Engineer: The target is a MoaD/ThiS family protein from Rhodospirillales: MPATSRIRWYPPLDSVKGRETELVLEAPILMGELLKRFCREDAALQRFIPAGMENGDVAGFMVLQGETLLRPTDTVEPGANLDILSAIDGG

The starting binder is this nanobody: QVQLAESGGGLVQPGGSLRLSCSASGGTSGIQLYGWYRQAPGKQRELVASISGSSGSYTNYADSVKGRFTISRDNVEKRVYLEMNNLKPEDTAVYYCNAVRGYEQYWGQGTQVTVSS

Predicted starting complex, target first:
Amino acid sequence: MPATSRIRWYPPLDSVKGRETELVLEAPILMGELLKRFCREDAALQRFIPAGMENGDVAGFMVLQGETLLRPTDTVEPGANLDILSAIDGG
Amino acid sequence: QVQLAESGGGLVQPGGSLRLSCSASGGTSGIQLYGWYRQAPGKQRELVASISGSSGSYTNYADSVKGRFTISRDNVEKRVYLEMNNLKPEDTAVYYCNAVRGYEQYWGQGTQVTVSS
Repeated sequence: MPATSRIRWYPPLDSVKGRETELVLEAPILMGELLKRFCREDAALQRFIPAGMENGDVAGFMVLQGETLLRPTDTVEPGANLDILSAIDGG
Repeated sequence: QVQLAESGGGLVQPGGSLRLSCSASGGTSGIQLYGWYRQAPGKQRELVASISGSSGSYTNYADSVKGRFTISRDNVEKRVYLEMNNLKPEDTAVYYCNAVRGYEQYWGQGTQVTVSS
């Protein structure tokens, strides 16, 4: 079922996305695919991606659901709330 | 193998202060984030504060502790600190040091903080 997920962006990512993004998810999505969608929708996020980050690896971001660190292959359910932090001290 | 050890917990009166320390050892290169979590009895463990692992330029806080707690690092001594001021009974919990490298998390054993008159 579609549901609103809330994404909290931590510095320095909040300079691009603001502190929160609300997103209606229509269906479950892989964490890696969700991040790629954000990077396609907002190219400024790409400066936080390491040069070698290809083939589904989003190692420039750390995604937490509560205390759980999500891997790119973990599923985000509609209505899940996420904290996203930069893995790279990009300034 | 990253190893984390907390110290500095204890019993303190409301309004008091404590400084928690976390020493990191066992090959700390590449740690991207250090954090403090806490778990009160009957509650889930929650993020309290985090700090970027390389420069320490970026800090984050739970809304319930903003303005009262400060996270900081000492790269030379490989320590992470949580300075807790104006403590309240609701801050009573076991506090855990946390580190993230890649897709792995490392946890300390926890240190008890009790705020009671």

Where do they meet?

Analyst: Every structure and binding change here is computed, and none is measured. With each chain numbered sequentially, the nanobody's CDR1 covers the target's hydrophobic M62 and L85, CDR2 reaches D89, and CDR3 lies along L69, R71 and P72. The framework forms salt bridges to the target's E67 and R8. Each design is compared with its parent, the best so far.

Engineer: The binder's Y103, in CDR3, rests against the target's R71 and P72. Would Y103N be predicted to mature affinity?

Analyst: No, predicted affinity erodes sharply, and no reliable pose emerges. Asparagine probably lacks the broad face that tyrosine lays against proline and arginine.

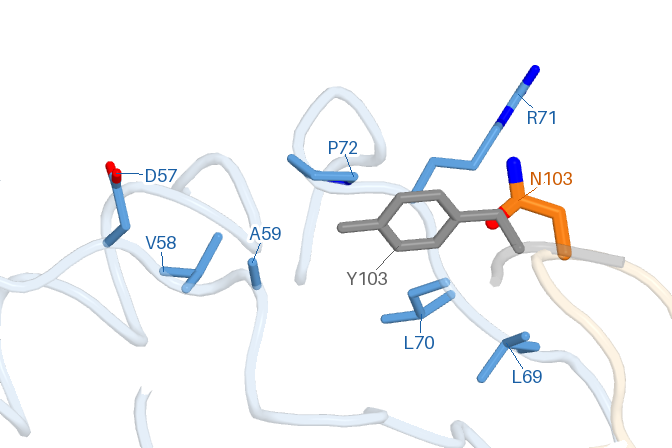
Y103N near the target's R71 and P72, with the old side chain gray, the new one orange and target residues blue. The close-ups each come from a single predicted structure, whose polar contacts are dashed; some don't hold up in repeat predictions, and the text doesn't count them.

Engineer: The binder's S54, in CDR2, hydrogen-bonds to the target's D89. Is S54K with Y103K expected to bind less or more tightly?

Analyst: Far less tightly, with no dependable pose. Lysine at 103 might be repelled by the target's R71, but either edit could be responsible.

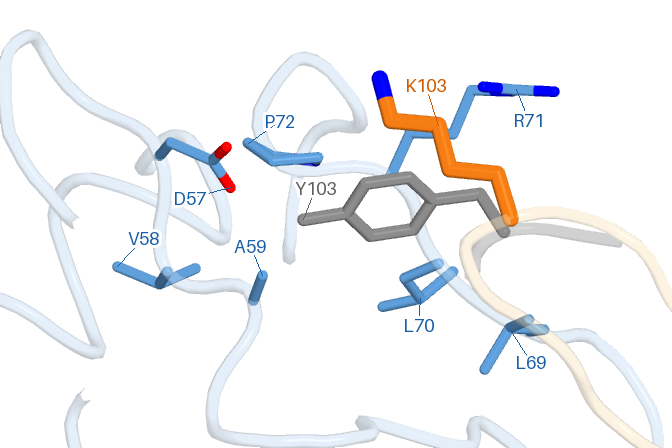
Y103K laid onto the parent's pose, near the target's R71 and P72.

Engineer: The binder's L33 contacts the target's M62 and L85, while its S57 grazes D89. Does L33T with S57T lose predicted affinity?

Analyst: Yes, a great deal, and the binder's placement becomes uncertain. Polar threonine may suit that hydrophobic patch poorly, though S57T could contribute.

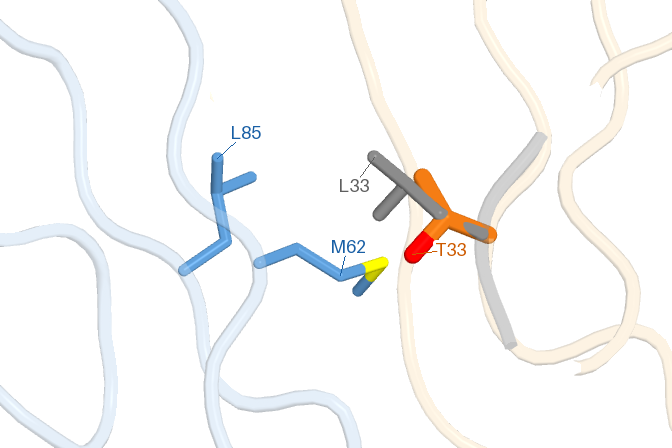
L33T superimposed on the parent's pose, beside the target's M62 and L85.

Engineer: Back at the tyrosine on the target's R71 and P72, is Y103I predicted to be tolerated?

Analyst: No, much affinity is predicted to go, along with any clear pose. Hydrophobicity alone seems insufficient to replace the flat ring.

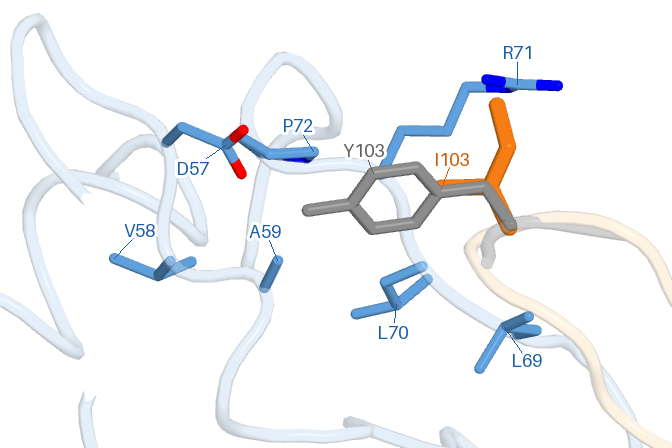
Y103I laid onto the parent's pose, near the target's L69, R71 and P72.

Engineer: The binder's S55 hydrogen-bonds to the target's D89 through both backbone and side chain. Is modelled binding worse or better with S55K and Y103H?

Analyst: Much worse, without a convincing pose. Histidine's smaller ring may not substitute for tyrosine, or lysine may disrupt the D89 bonds. The starting design remains the parent.

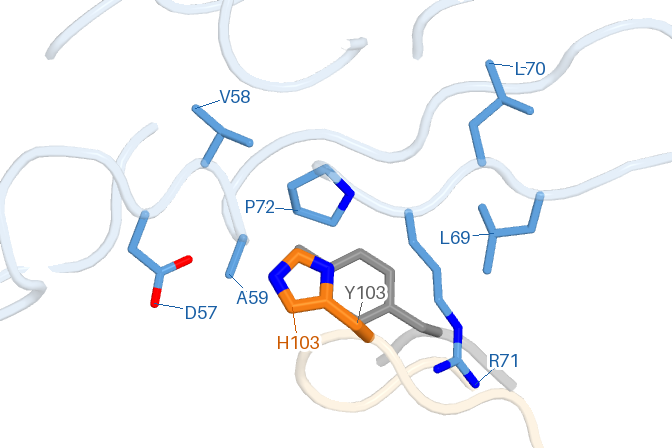
Y103H near the target's R71 and P72.

Engineer: The binder's T59, in CDR2, only brushes the target's P11. Would T59N count as affinity-maturing in the predictions?

Analyst: No, predicted affinity stays about flat, so the parent stays. Asparagine makes no lasting contact, and threonine probably contributed little.

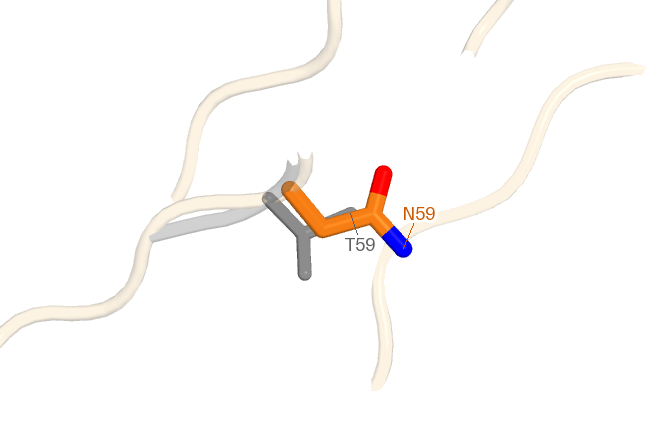
T59N, with no target residue close enough to draw.

Engineer: In CDR1, Q32 touches the target's M62, and L33 touches M62 and L85. Is Q32N with L33A expected to bind less or more tightly?

Analyst: More tightly, and this becomes the parent. N32 now meets the target's A87 while A33 keeps M62. The binder's S52 gains a hydrogen bond to the target's S86 backbone, and Y58 also contacts S86. Shorter side chains may let CDR2 settle closer, though neither edit can be credited alone.

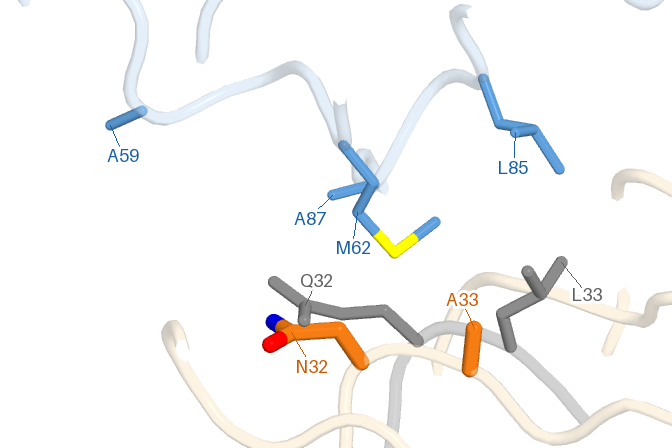
Q32N and L33A beside the target's M62, L85 and A87.

Engineer: In CDR2, S50 skims the target's L85, and G53 lightly touches A87, I88 and D89. Does S50Q with G53Y lose predicted affinity?

Analyst: Yes, heavily, and no trustworthy pose remains. Both edits add bulk, perhaps where there is no room, and the loop may need glycine's flexibility.

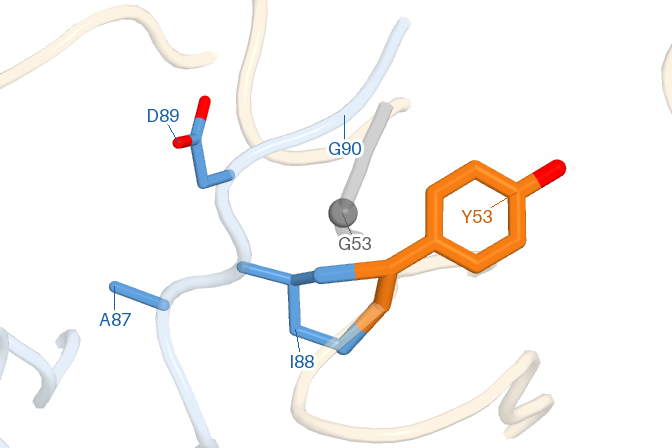
G53Y beside the target's A87, I88 and D89.

Engineer: The binder's S52 bonds to the target's S86 backbone, and its S57 grazes D89. Is S52R with S57G predicted to be tolerated?

Analyst: No, predicted affinity falls. R52 bonds to the target's P11 and S86 backbones and leans on M62 and L85, while G57 has no steady contact. However, the binder's Y58 loses S86 and its W107 loses E67. Arginine may unseat those neighbours, or glycine may loosen the loop.

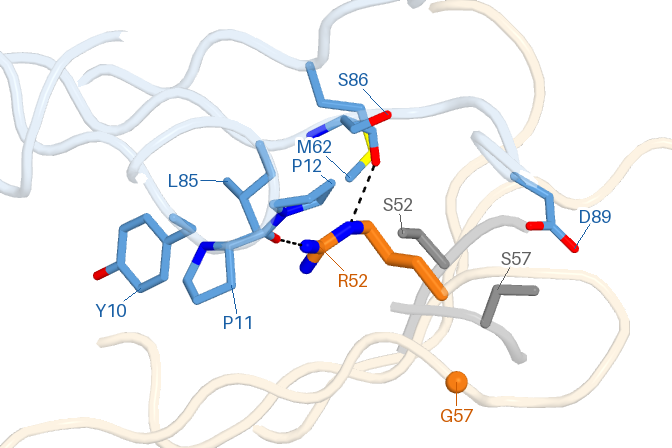
S52R and S57G near the target's P11, M62, L85, S86 and D89.

Engineer: The binder's A33 touches the target's M62, and its S54 bonds to D89. Is modelled binding worse or better with A33F and S54Y?

Analyst: Better, and both edits carry forward. F33 spreads across the target's F61, M62, L85, S86 and A87, while Y54 finds no steady partner. The binder's S52 trades its S86 bond for contact with A87, N60 gains L85, and S55 loses a bond to D89. Covering the hydrophobic patch plausibly outweighs the lost bonds, though the edits come together.

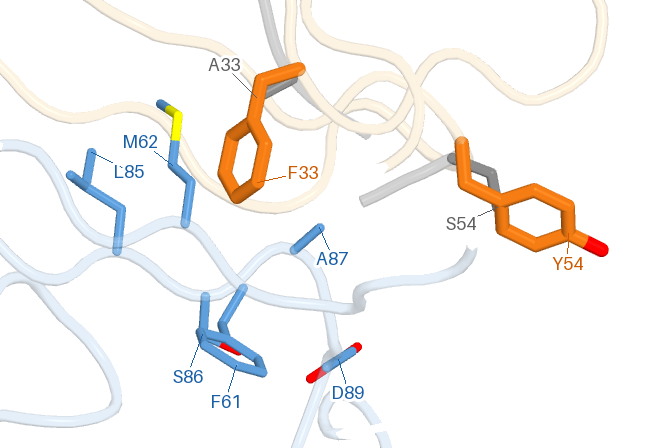
A33F and S54Y near the target's F61, M62, L85, A87 and D89.

Engineer: With F33 spanning that patch, would F33Y be predicted to mature affinity?

Analyst: No, computed affinity is about level, and F33 stays. Tyrosine contacts the target's M62, L64 and L85. CDR2 regains bonds to D89, while the binder's D63 loses its salt bridge to R8. Either ring appears to serve.

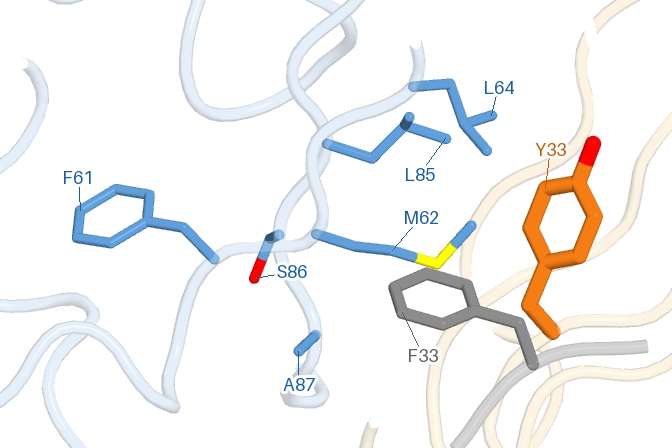
F33Y among the target's F61, M62, L64 and L85.

Engineer: At the same phenylalanine, is F33L expected to bind less or more tightly?

Analyst: Far less tightly. Leucine keeps the target's M62 and L85 but gives up F61, S86 and A87, and new CDR2 bonds to D89 do not compensate. This single edit suggests that the ring matters in this parent.

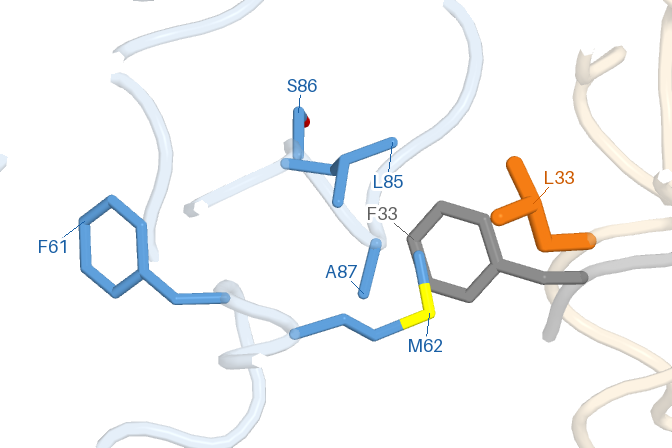
F33L beside the target's F61, M62, L85 and A87.

Engineer: Again replacing the ring on the target's M62 and L85, does F33E lose predicted affinity?

Analyst: Yes, severely, leaving no credible pose. Burying a carboxylate against hydrophobic side chains is probably costly.

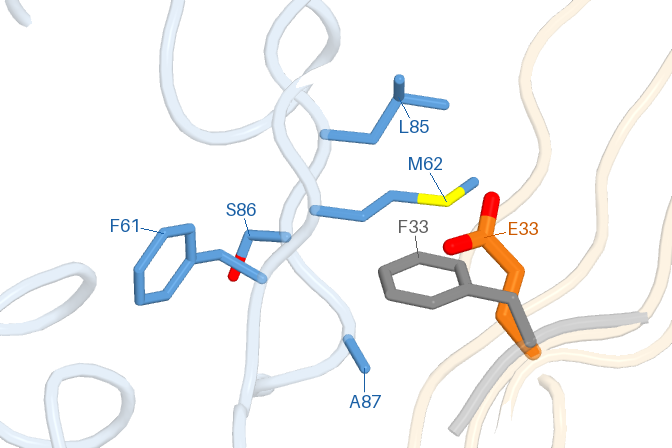
F33E superimposed on the parent's pose, near the target's F61, M62 and L85.

Engineer: The binder's F33 covers the patch, while its S57 now has no steady contact. Is F33V with S57G predicted to be tolerated?

Analyst: No, predicted affinity drops. The pose shifts, valine reaches only the target's M62, and G57 stays unengaged. Losing the ring is a likely cause, but size is not the whole story, since alanine served in an earlier parent. S57G may also contribute.

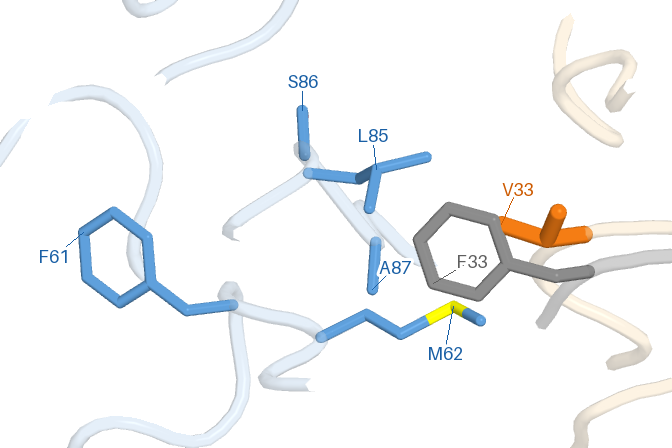
F33V near the target's M62, L85 and A87.

Engineer: The binder's G56, in CDR2, makes no lasting contact with the target. Is modelled binding worse or better with G56S?

Analyst: Better, making this the parent. Serine makes no lasting contact either, but the binder's L47 gains the target's L85, S52 bonds to the A87 backbone, and Y54 meets I88. The effect looks indirect, perhaps through a steadier loop.

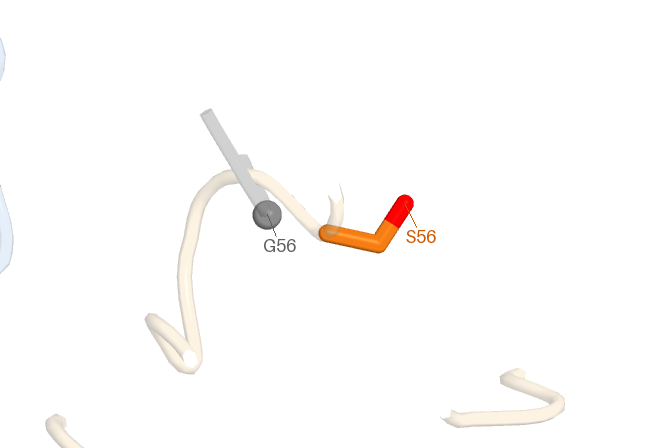
G56S, with no target residue near enough to show.

Engineer: The binder's Y58, in CDR2, now lies against the target's D89 and hydrogen-bonds to it. Would Y58V be predicted to mature affinity?

Analyst: Yes, predicted affinity rises, and the edit is kept. Valine still touches D89, without the bond, and the binder's N32 gains a bond to the target's A59 backbone. Its F33, Y54 and V100 lose the target's G60, I88 and M62, respectively, so the contacts do not readily explain the gain.

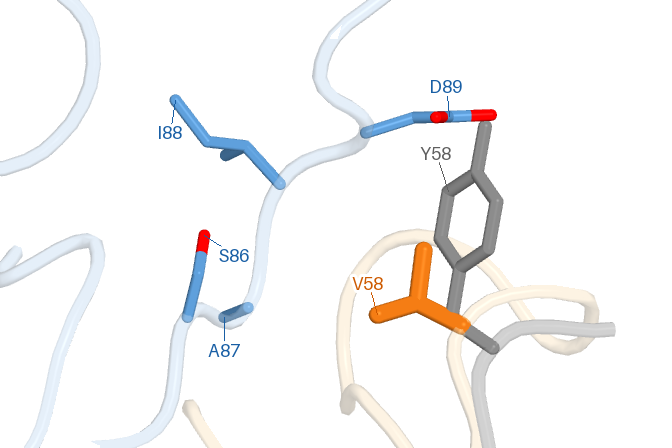
Y58V near the target's S86, A87, I88 and D89.

Engineer: The binder's S57 just brushes the target's D89. Is S57L expected to bind less or more tightly?

Analyst: About equally, so serine stays. Leucine has no stable contact and probably faces solvent. The binder's Y103 gains a bond to the target's M53 backbone without evident benefit.

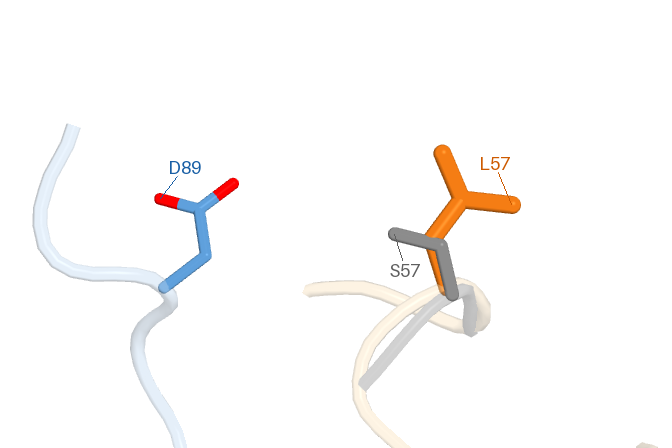
S57L near the target's D89.

Engineer: Which design is best overall?

Analyst: The one carrying Q32N, L33F, S54Y, G56S and Y58V relative to the start. It has a confidently modelled interface and is predicted to bind far better: QVQLAESGGGLVQPGGSLRLSCSASGGTSGINFYGWYRQAPGKQRELVASISGYSSSVTNYADSVKGRFTISRDNVEKRVYLEMNNLKPEDTAVYYCNAVRGYEQYWGQGTQVTVSS

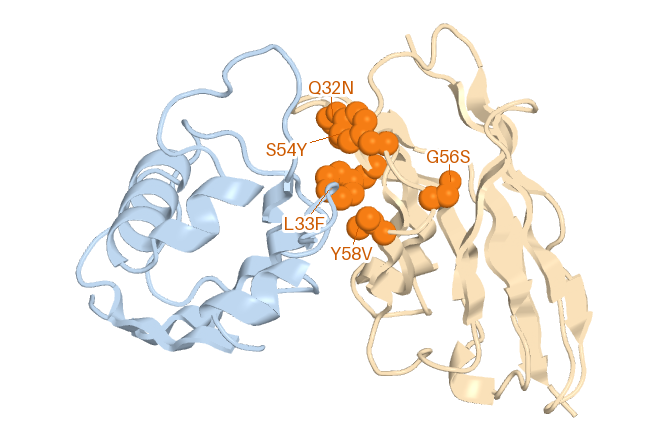
The whole final complex, with the target pale blue, the binder pale orange and side chains that differ from the start as orange spheres.

Engineer: What does this target want from a binder?

Analyst: The predictions favor phenylalanine or tyrosine at binder position 33, over the target's M62 and L85, and tyrosine at 103, against R71 and P72. In CDR2 they favor serine at 56 and compact valine at 58, while hydrogen bonds to the target's D89 appear dispensable.

The best design also uses small polar N32 and S52 to bond to the target's A59 and A87 backbones, with Y54 against the target's V58 and A87. Its framework keeps salt bridges from R45 to the target's E67 and from D63 to R8 and R19, although no edit tests these.

The predictions argue against trading the ring at 33 for leucine or an acid, and against asparagine or isoleucine at 103. Bulky side chains at 50, 52 and 53 also look risky, but that evidence comes only from paired edits.